The target is a cupin type-2 domain-containing protein.

Target sequence: MATEPKAVINTADLQLEHWTQGELYESTDKSFGTLLGLAGLGVSYNEVPPGKSGCPFHNHHVEDELFYVIAGTGEYRFGDERHAIKAGDVLGAPAGGPETAHQIINTGTATLIYLGISTMAKTEIVEYPDSGKFLAKTNRDGPKTGRFRHIGRPEGDLDYWDGEPSA

Starting minibinder sequence: GRVKLPDGYEVEDKWPYTDDDDDDYLAYLVKTKDGKTYIVLVDVDDFYDGRVRNVNEDELEPVDPDDDSLFNRLFRRQ

Co-folded model of the target and the binder:
Amino acid sequence: MATEPKAVINTADLQLEHWTQGELYESTDKSFGTLLGLAGLGVSYNEVPPGKSGCPFHNHHVEDELFYVIAGTGEYRFGDERHAIKAGDVLGAPAGGPETAHQIINTGTATLIYLGISTMAKTEIVEYPDSGKFLAKTNRDGPKTGRFRHIGRPEGDLDYWDGEPSA
Amino acid sequence: GRVKLPDGYEVEDKWPYTDDDDDDYLAYLVKTKDGKTYIVLVDVDDFYDGRVRNVNEDELEPVDPDDDSLFNRLFRRQ
């Protein structure tokens, strides 16, 4: 449903959505940048239970991301580094290759709460260094037109001319 | 299509839906045995990422087929 943008939102008023994937991924969260009328930035509020993550370890080729820890403790993977994190920490995830891959993990005993903020790109490449796969996507208007999404591995690469007319 | 509904609710139909703010979803039409109908929207990226959306009853929005504004936006009849 379309609504008019608001200049001010208290995150306690967001209607959060709970989801899981397997045993390690779980979050109760809401993206709300559009509720604020933002076009260039994505904003999410995230609550992650102990032992879980909101996403796999990944890097974006185009989008910058940052996170602000509101409450709780955990671990931030960034490239080859692991950082203990706590309330008040600001975490950077600049666009780049696998050296910028990152993941927030709730290694604590309380709910880990953070804002996620990103730039917005219509076309993106995401790599997942733990699993050795990539996602190529374009976020075009509407699910009926222009949406492209492919997950693959480098081992599936083809010759540039494979399947092209040669006669 | 990964939703986990409360007991007594079942998916009747789903289709792509883009709201007036150009946000993309899958719209799920959900019914009870006594024919009451509801909508829940799942972000299209969450769907493609294989996330299981755990739906609480308070997230199910009742649908009145006679409400032309909501019905036309969600069902797209010719």

All structures and outcomes here were computed rather than measured, with each effect judged by comparing predicted interfaces.

The first step combined D24N and E59L, and gave a far poorer predicted binder than the starting design. The binder's Asp24, on a strand, had only grazed target Arg147, while Glu59, in a loop, lay at the fringe of target Leu16 and Glu17. The variant, with two fewer negative charges, could not be placed reliably on the target. Such faint contacts did not explain so large a loss, and the starting design remained the incumbent.

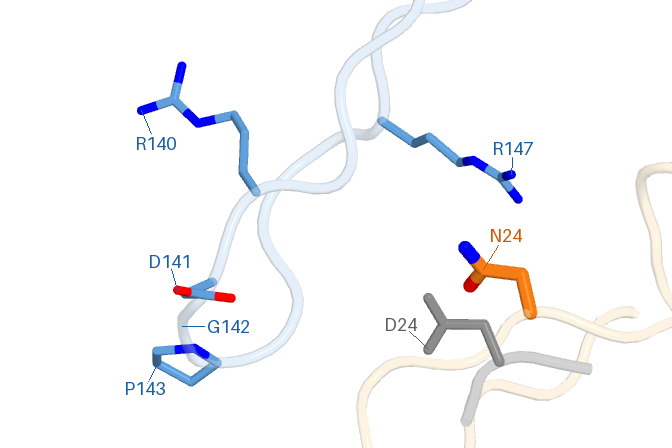
D24N is shown near target Asp141, Pro143 and Arg147, with the old side chain gray, the new one orange and the target's residues blue. Each close-up shows one of several predicted models, with close polar atoms joined by dashes; the text follows the consensus of the predictions, so the two can differ.

Next came N54S with E59K, a pair strongly disfavored by the calculation. Binder Asn54 sat on a strand that paired with a target strand, sharing a backbone hydrogen bond with target His18, making a further hydrogen bond to it and packing against it. No dependable pose emerged for the variant. Serine may have been too short to do the same work, although the charge reversal at binder position 59 could also have contributed.

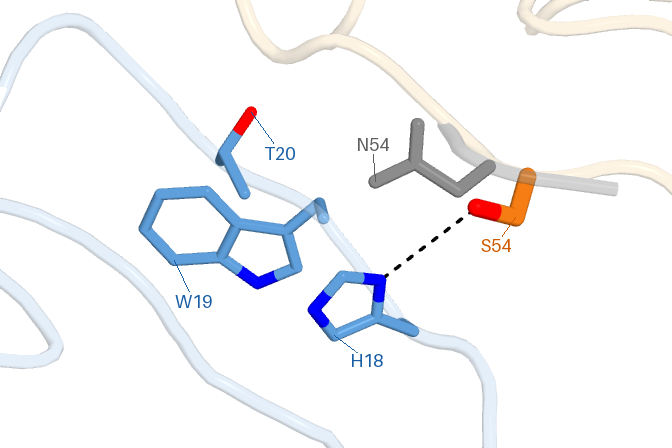
N54S is shown beside target His18, Trp19 and Thr20.

D21L, made alone, was expected to enhance affinity greatly. In its binder loop, Asp21 had hardly reached target Ala2. Leucine instead packed against target Thr3, Thr34 and Leu35, and the nearby binder Asp23 gained packing with Thr34. A carboxylate is costly to remove from water, whereas leucine benefits from burial, so this largely nonpolar patch probably suited it much better. The variant became the incumbent.

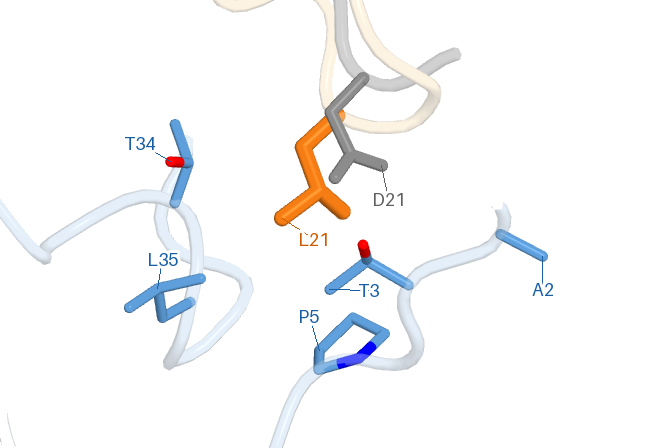
D21L is shown with target Ala2, Thr3, Pro5, Thr34 and Leu35.

With R51F and R53H together, predicted affinity was far lower. The binder's loop residue Arg51 had rested against target Trp19, and Arg53, on the pairing strand, had both packed against target Glu17 and formed a salt bridge with it. The model found no trustworthy arrangement for the variant. Two long, flexible cations had given way to rigid rings with little or no charge, a plausible cause, though their separate effects were unresolved.

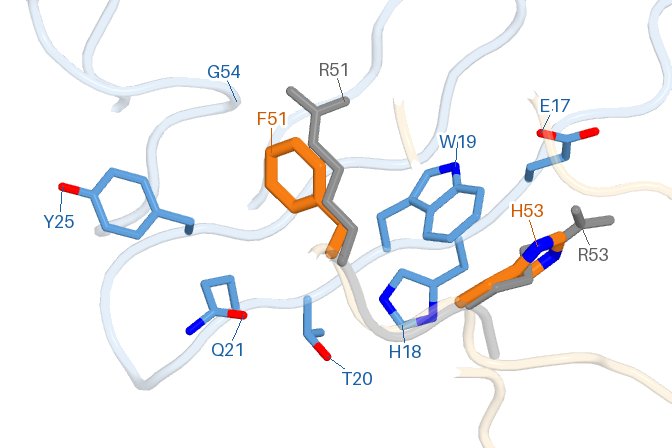
R51F and R53H are shown near target Glu17, His18, Trp19, Thr20 and Gly54.

The single change R53M was predicted to be harmful. Methionine packed against target Trp19, but the arginine's packing and salt bridge with target Glu17 were gone. Since methionine keeps a long, flexible chain while dropping the charged tip, the comparison suggested that nonpolar contact could not replace the charge pair.

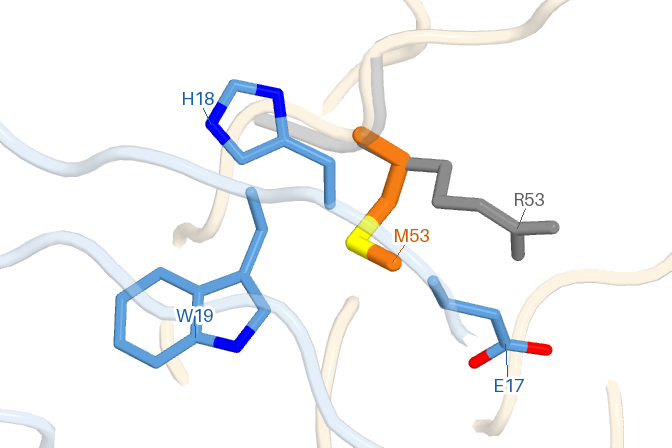
R53M is shown with target Glu17, His18 and Trp19.

The step pairing L21T with D45T was expected to reduce affinity sharply, and it left the binder's placement uncertain. Binder Leu21 had covered target Thr3, Thr34 and Leu35, whereas Asp45, in the first helix, had no consistent partner in the incumbent. A shorter, more polar threonine at position 21 was therefore the likelier cause, though it was not tested alone.

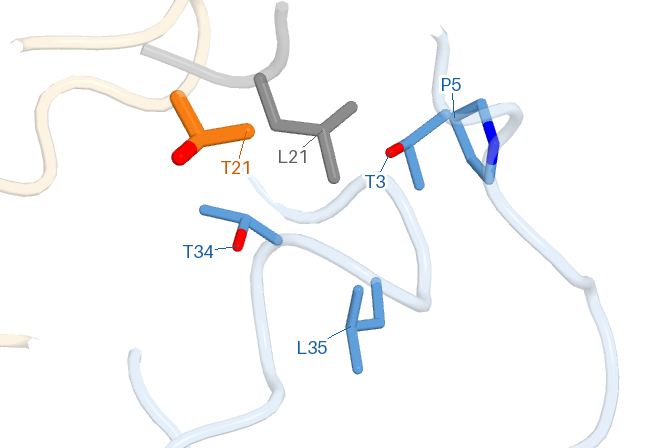
L21T is shown near target Thr3, Pro5, Thr34 and Leu35, with the variant laid onto the earlier design's pose.

T18E and V52T together made a poorer predicted binder. At binder position 18, threonine had skimmed target Pro143, and glutamate only skimmed Gly142 and Pro143. On the pairing strand, Thr52 kept the backbone hydrogen bond that Val52 had made with target Thr20, as might be expected of another beta-branched residue. The contacts changed too little to explain the decline.

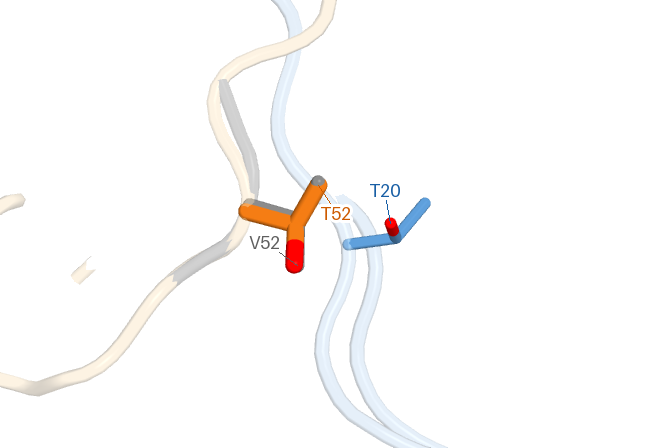
V52T is shown opposite target Thr20.

The calculation disfavored the combination of L41M and D49E. Binder strand position 41 made no lasting target contact as either residue. In the first helix, however, Asp49 had formed a salt bridge with target Arg149, which Glu49 scarcely reached. Glutamate has the same charge and one more methylene, so the pairing may have depended on precise geometry, although an indirect effect of Met41 remained possible.

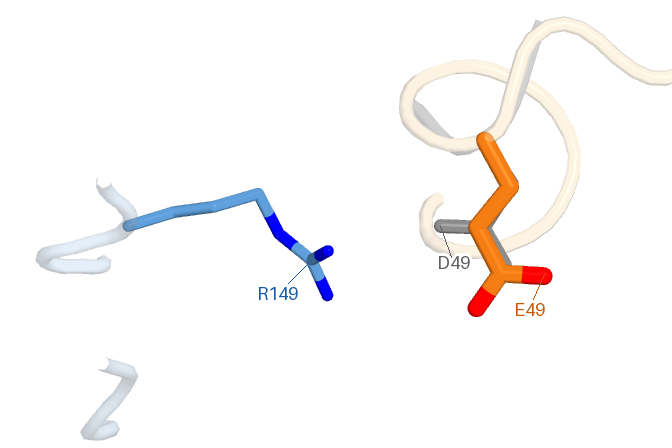
D49E is shown beside target Arg149.

D49Q on its own was predicted to be very harmful. The salt bridge disappeared, leaving glutamine in only glancing contact with target Gln21 and Arg149. Glutamine is both longer than aspartate and neutral. Together with the milder decline of the glutamate variant, this suggested that charge and length both mattered at binder position 49.

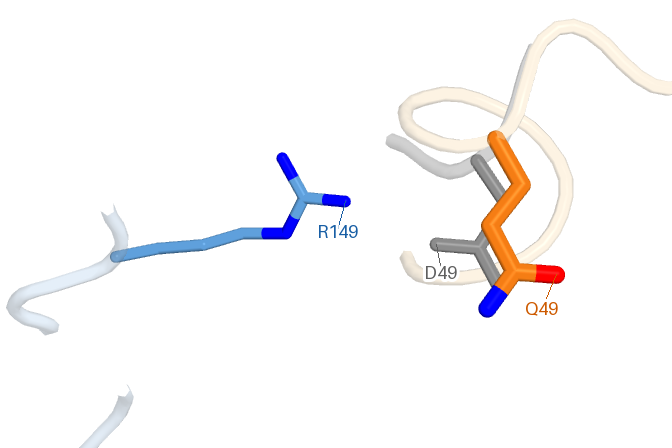
D49Q is shown beside target Arg149.

Predicted affinity was much lower after T18S and R53Q. Binder Ser18 lost the threonine's slight touch on target Pro143. Gln53 gave up the salt bridge and packing with target Glu17, merely brushing Glu17, His18 and Trp19, and the neighboring binder Asn54 lost a hydrogen bond to His18. Although two changes were involved, the result agreed with R53M in pointing to a need for arginine's charge and reach.

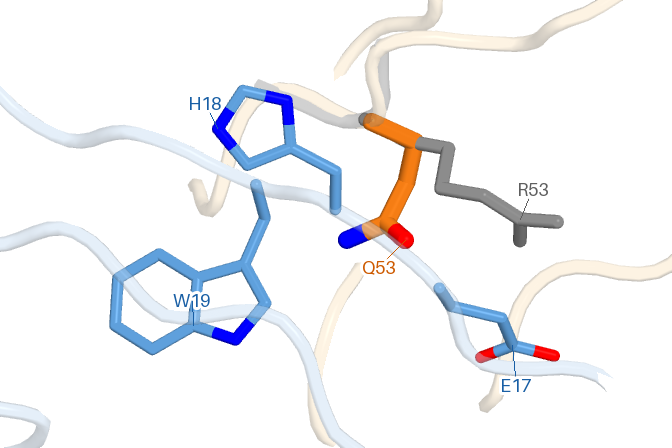
R53Q is shown with target Glu17, His18 and Trp19.

L21I with D46Q yielded a much poorer predicted binder. Binder Ile21 still packed against target Thr34 and Leu35 but no longer against Thr3. In the first helix, Gln46 replaced an aspartate uncomfortably close to target Glu17 and hydrogen-bonded to that glutamate, while binder Asn54 again lost a hydrogen bond to target His18. Isoleucine branches closer to the backbone than leucine and may have fitted less well, but neither change could be blamed individually.

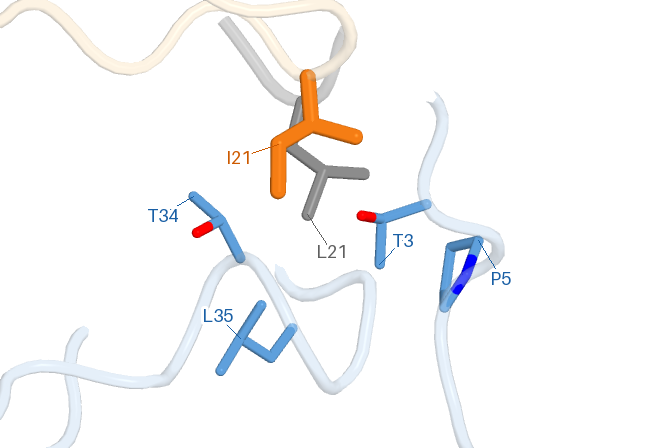
L21I is shown with target Thr3, Pro5, Thr34 and Leu35.

D22G and D46K, introduced together, were favored by the calculation. Binder strand position 22 had no regular target contact before or after. Lys46 removed the aspartate's like-charge clash with target Glu17, lay against target Trp19 and formed a salt bridge with target Asp29. Lysine's hydrocarbon stem and positive tip suit an aromatic ring with acidic neighbors, making it the probable, though unisolated, source of the gain.

The surroundings shifted too. Binder Val42 gained packing with Trp19, and Arg51 a hydrogen bond to the backbone of target Gly54. Binder Asp43 now lay near the like-charged Glu17, Tyr48 lost its packing with target Arg149, and Asn54 lost a hydrogen bond to target His18. Both changes were carried forward in the new incumbent.

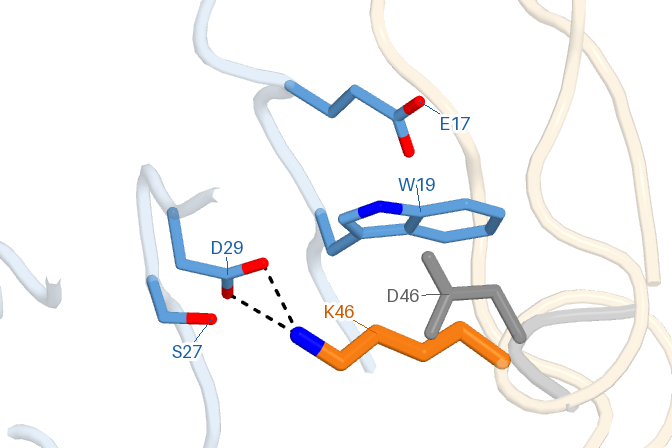
D46K is shown with target Glu17, Trp19, Ser27 and Asp29.

The following step, N54I with F71Y, was expected to reduce affinity greatly. In the incumbent, binder Asn54 retained its backbone pairing and packing with target His18 and also hydrogen-bonded to target Thr20. Phe71, in the second helix, had no stable contact with the target. The variant had no credible pose, so neither new side chain could be assigned contacts.

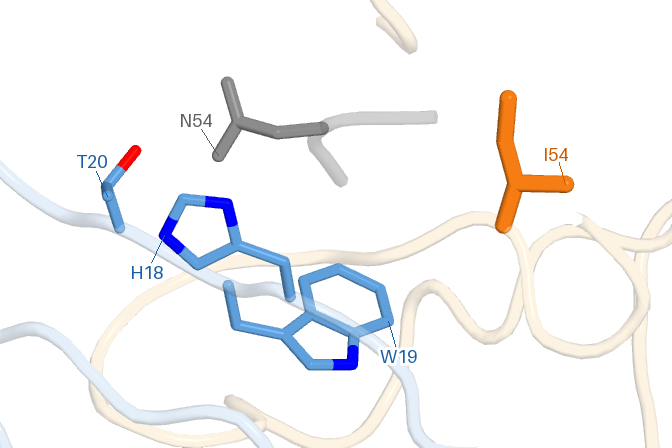
N54I is shown near target His18, Trp19 and Thr20, with the variant laid onto the earlier design's pose.

N54I was then made alone and was strongly disfavored by the calculation, again without a reliable pose. This change was therefore sufficient for a large loss, with no help from F71Y. Isoleucine generally suits strands, but its side chain cannot hydrogen-bond. The site beside target His18 and Thr20 probably needed the binder's compact, polar amide.

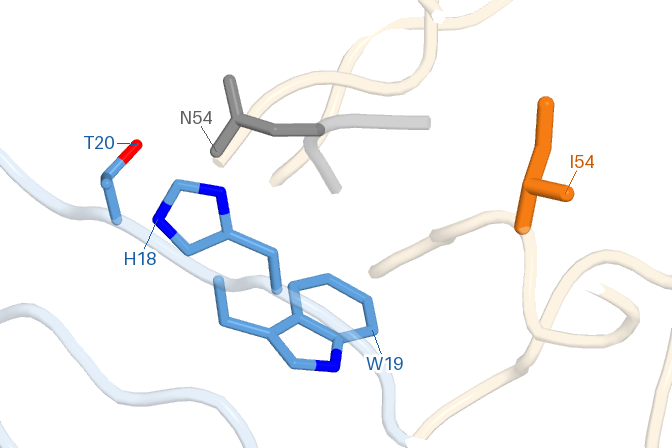
N54I alone is shown beside target His18, Trp19 and Thr20, laid onto the earlier design's pose.

For V52T combined with N54I, predicted affinity was far below the incumbent's. Binder Val52 and Asn54 had made the backbone hydrogen bonds to target Thr20 and His18, respectively, and the variant could not be positioned with any certainty. Adding a hydroxyl two residues away did not compensate for replacing the asparagine.

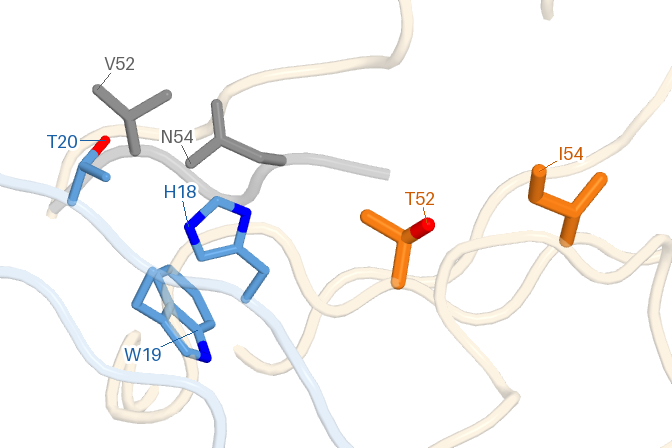
N54I and V52T are shown near target His18, Trp19 and Thr20, with the variant laid onto the earlier design's pose.

F47W with R51H was predicted to be harmful. At binder helix position 47, the larger tryptophan only brushed target Trp19, just as phenylalanine had. His51 still packed against Trp19 but lacked the arginine's hydrogen bond to the backbone of target Gly54, and binder Asp20 lost its packing with target Thr3. Histidine's shorter reach may have contributed, while the extra aromatic bulk at 47 brought no evident return.

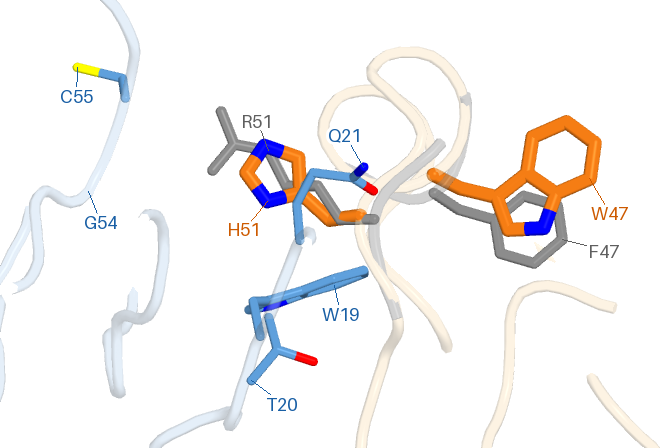
R51H and F47W are shown near target Trp19, Thr20, Gln21, Gly54 and Cys55.

D43S together with L70E was expected to enhance affinity. On a binder strand, Asp43 had placed a negative charge near target Glu17. Ser43 instead made two hydrogen bonds with that glutamate, one involving backbone. Position 70, in the binder's second helix, had no persistent target contact as either residue. Elsewhere, binder Leu21 gained packing with target Ala2 and Glu4, and binder Tyr25 hydrogen-bonded to target Lys30. Turning repulsion into hydrogen bonding was the likeliest explanation, though serine was not tested alone. Both changes were kept.

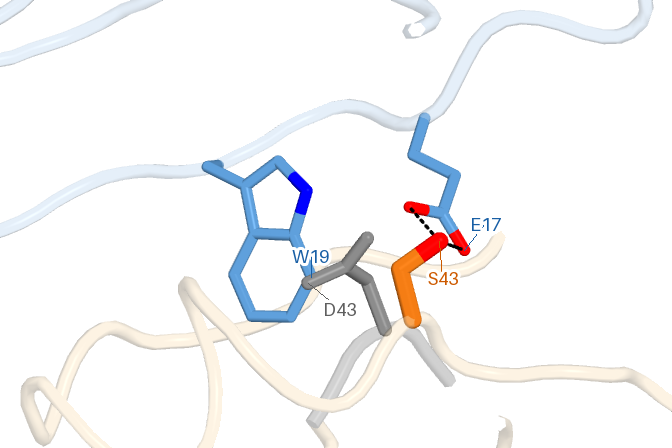
D43S is shown with target Glu17 and Trp19.

That variant was the best of the run. Carrying D21L, D22G, D43S, D46K and L70E, it had a confidently modelled interface and was a far better predicted binder than the start.

Final sequence: GRVKLPDGYEVEDKWPYTDDLGDDYLAYLVKTKDGKTYIVLVSVDKFYDGRVRNVNEDELEPVDPDDDSEFNRLFRRQ

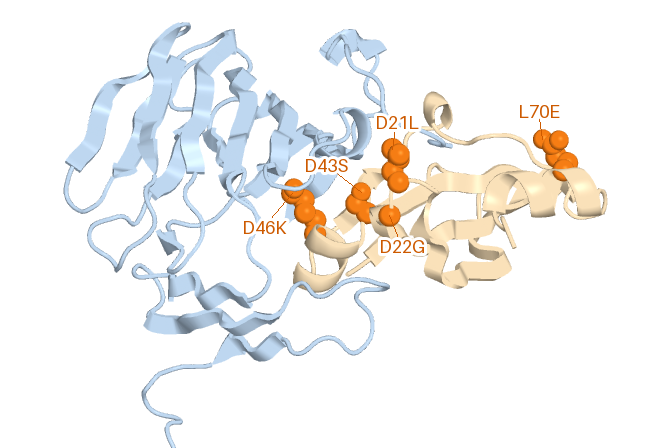
The final complex is shown with the target pale blue, the binder pale orange and the side chains that differ from the start as orange spheres.

For this target, the predictions favor a binder strand that pairs with target His18 and Thr20 through the backbone at positions 52 and 54. They prefer asparagine's polar amide at binder position 54, arginine at 53 to meet target Glu17, and a short, acidic aspartate at 49 for target Arg149. Leucine at binder position 21, against target Thr34, Leu35 and the N-terminal segment, gave the one large predicted gain. On evidence from paired changes only, they also favor a small hydrogen-bond donor at 43, a lysine at 46 reaching target Trp19 and Asp29, and an arginine at 51 spanning Trp19 and the backbone of target Gly54.

The predictions argue against isoleucine at 54 and against neutral residues at 49 or 53, and more tentatively against acidic side chains near target Glu17. Even conservative swaps deserve caution, since variants carrying isoleucine at 21 or glutamate at 49 kept the chemical class and still had lower predicted affinity.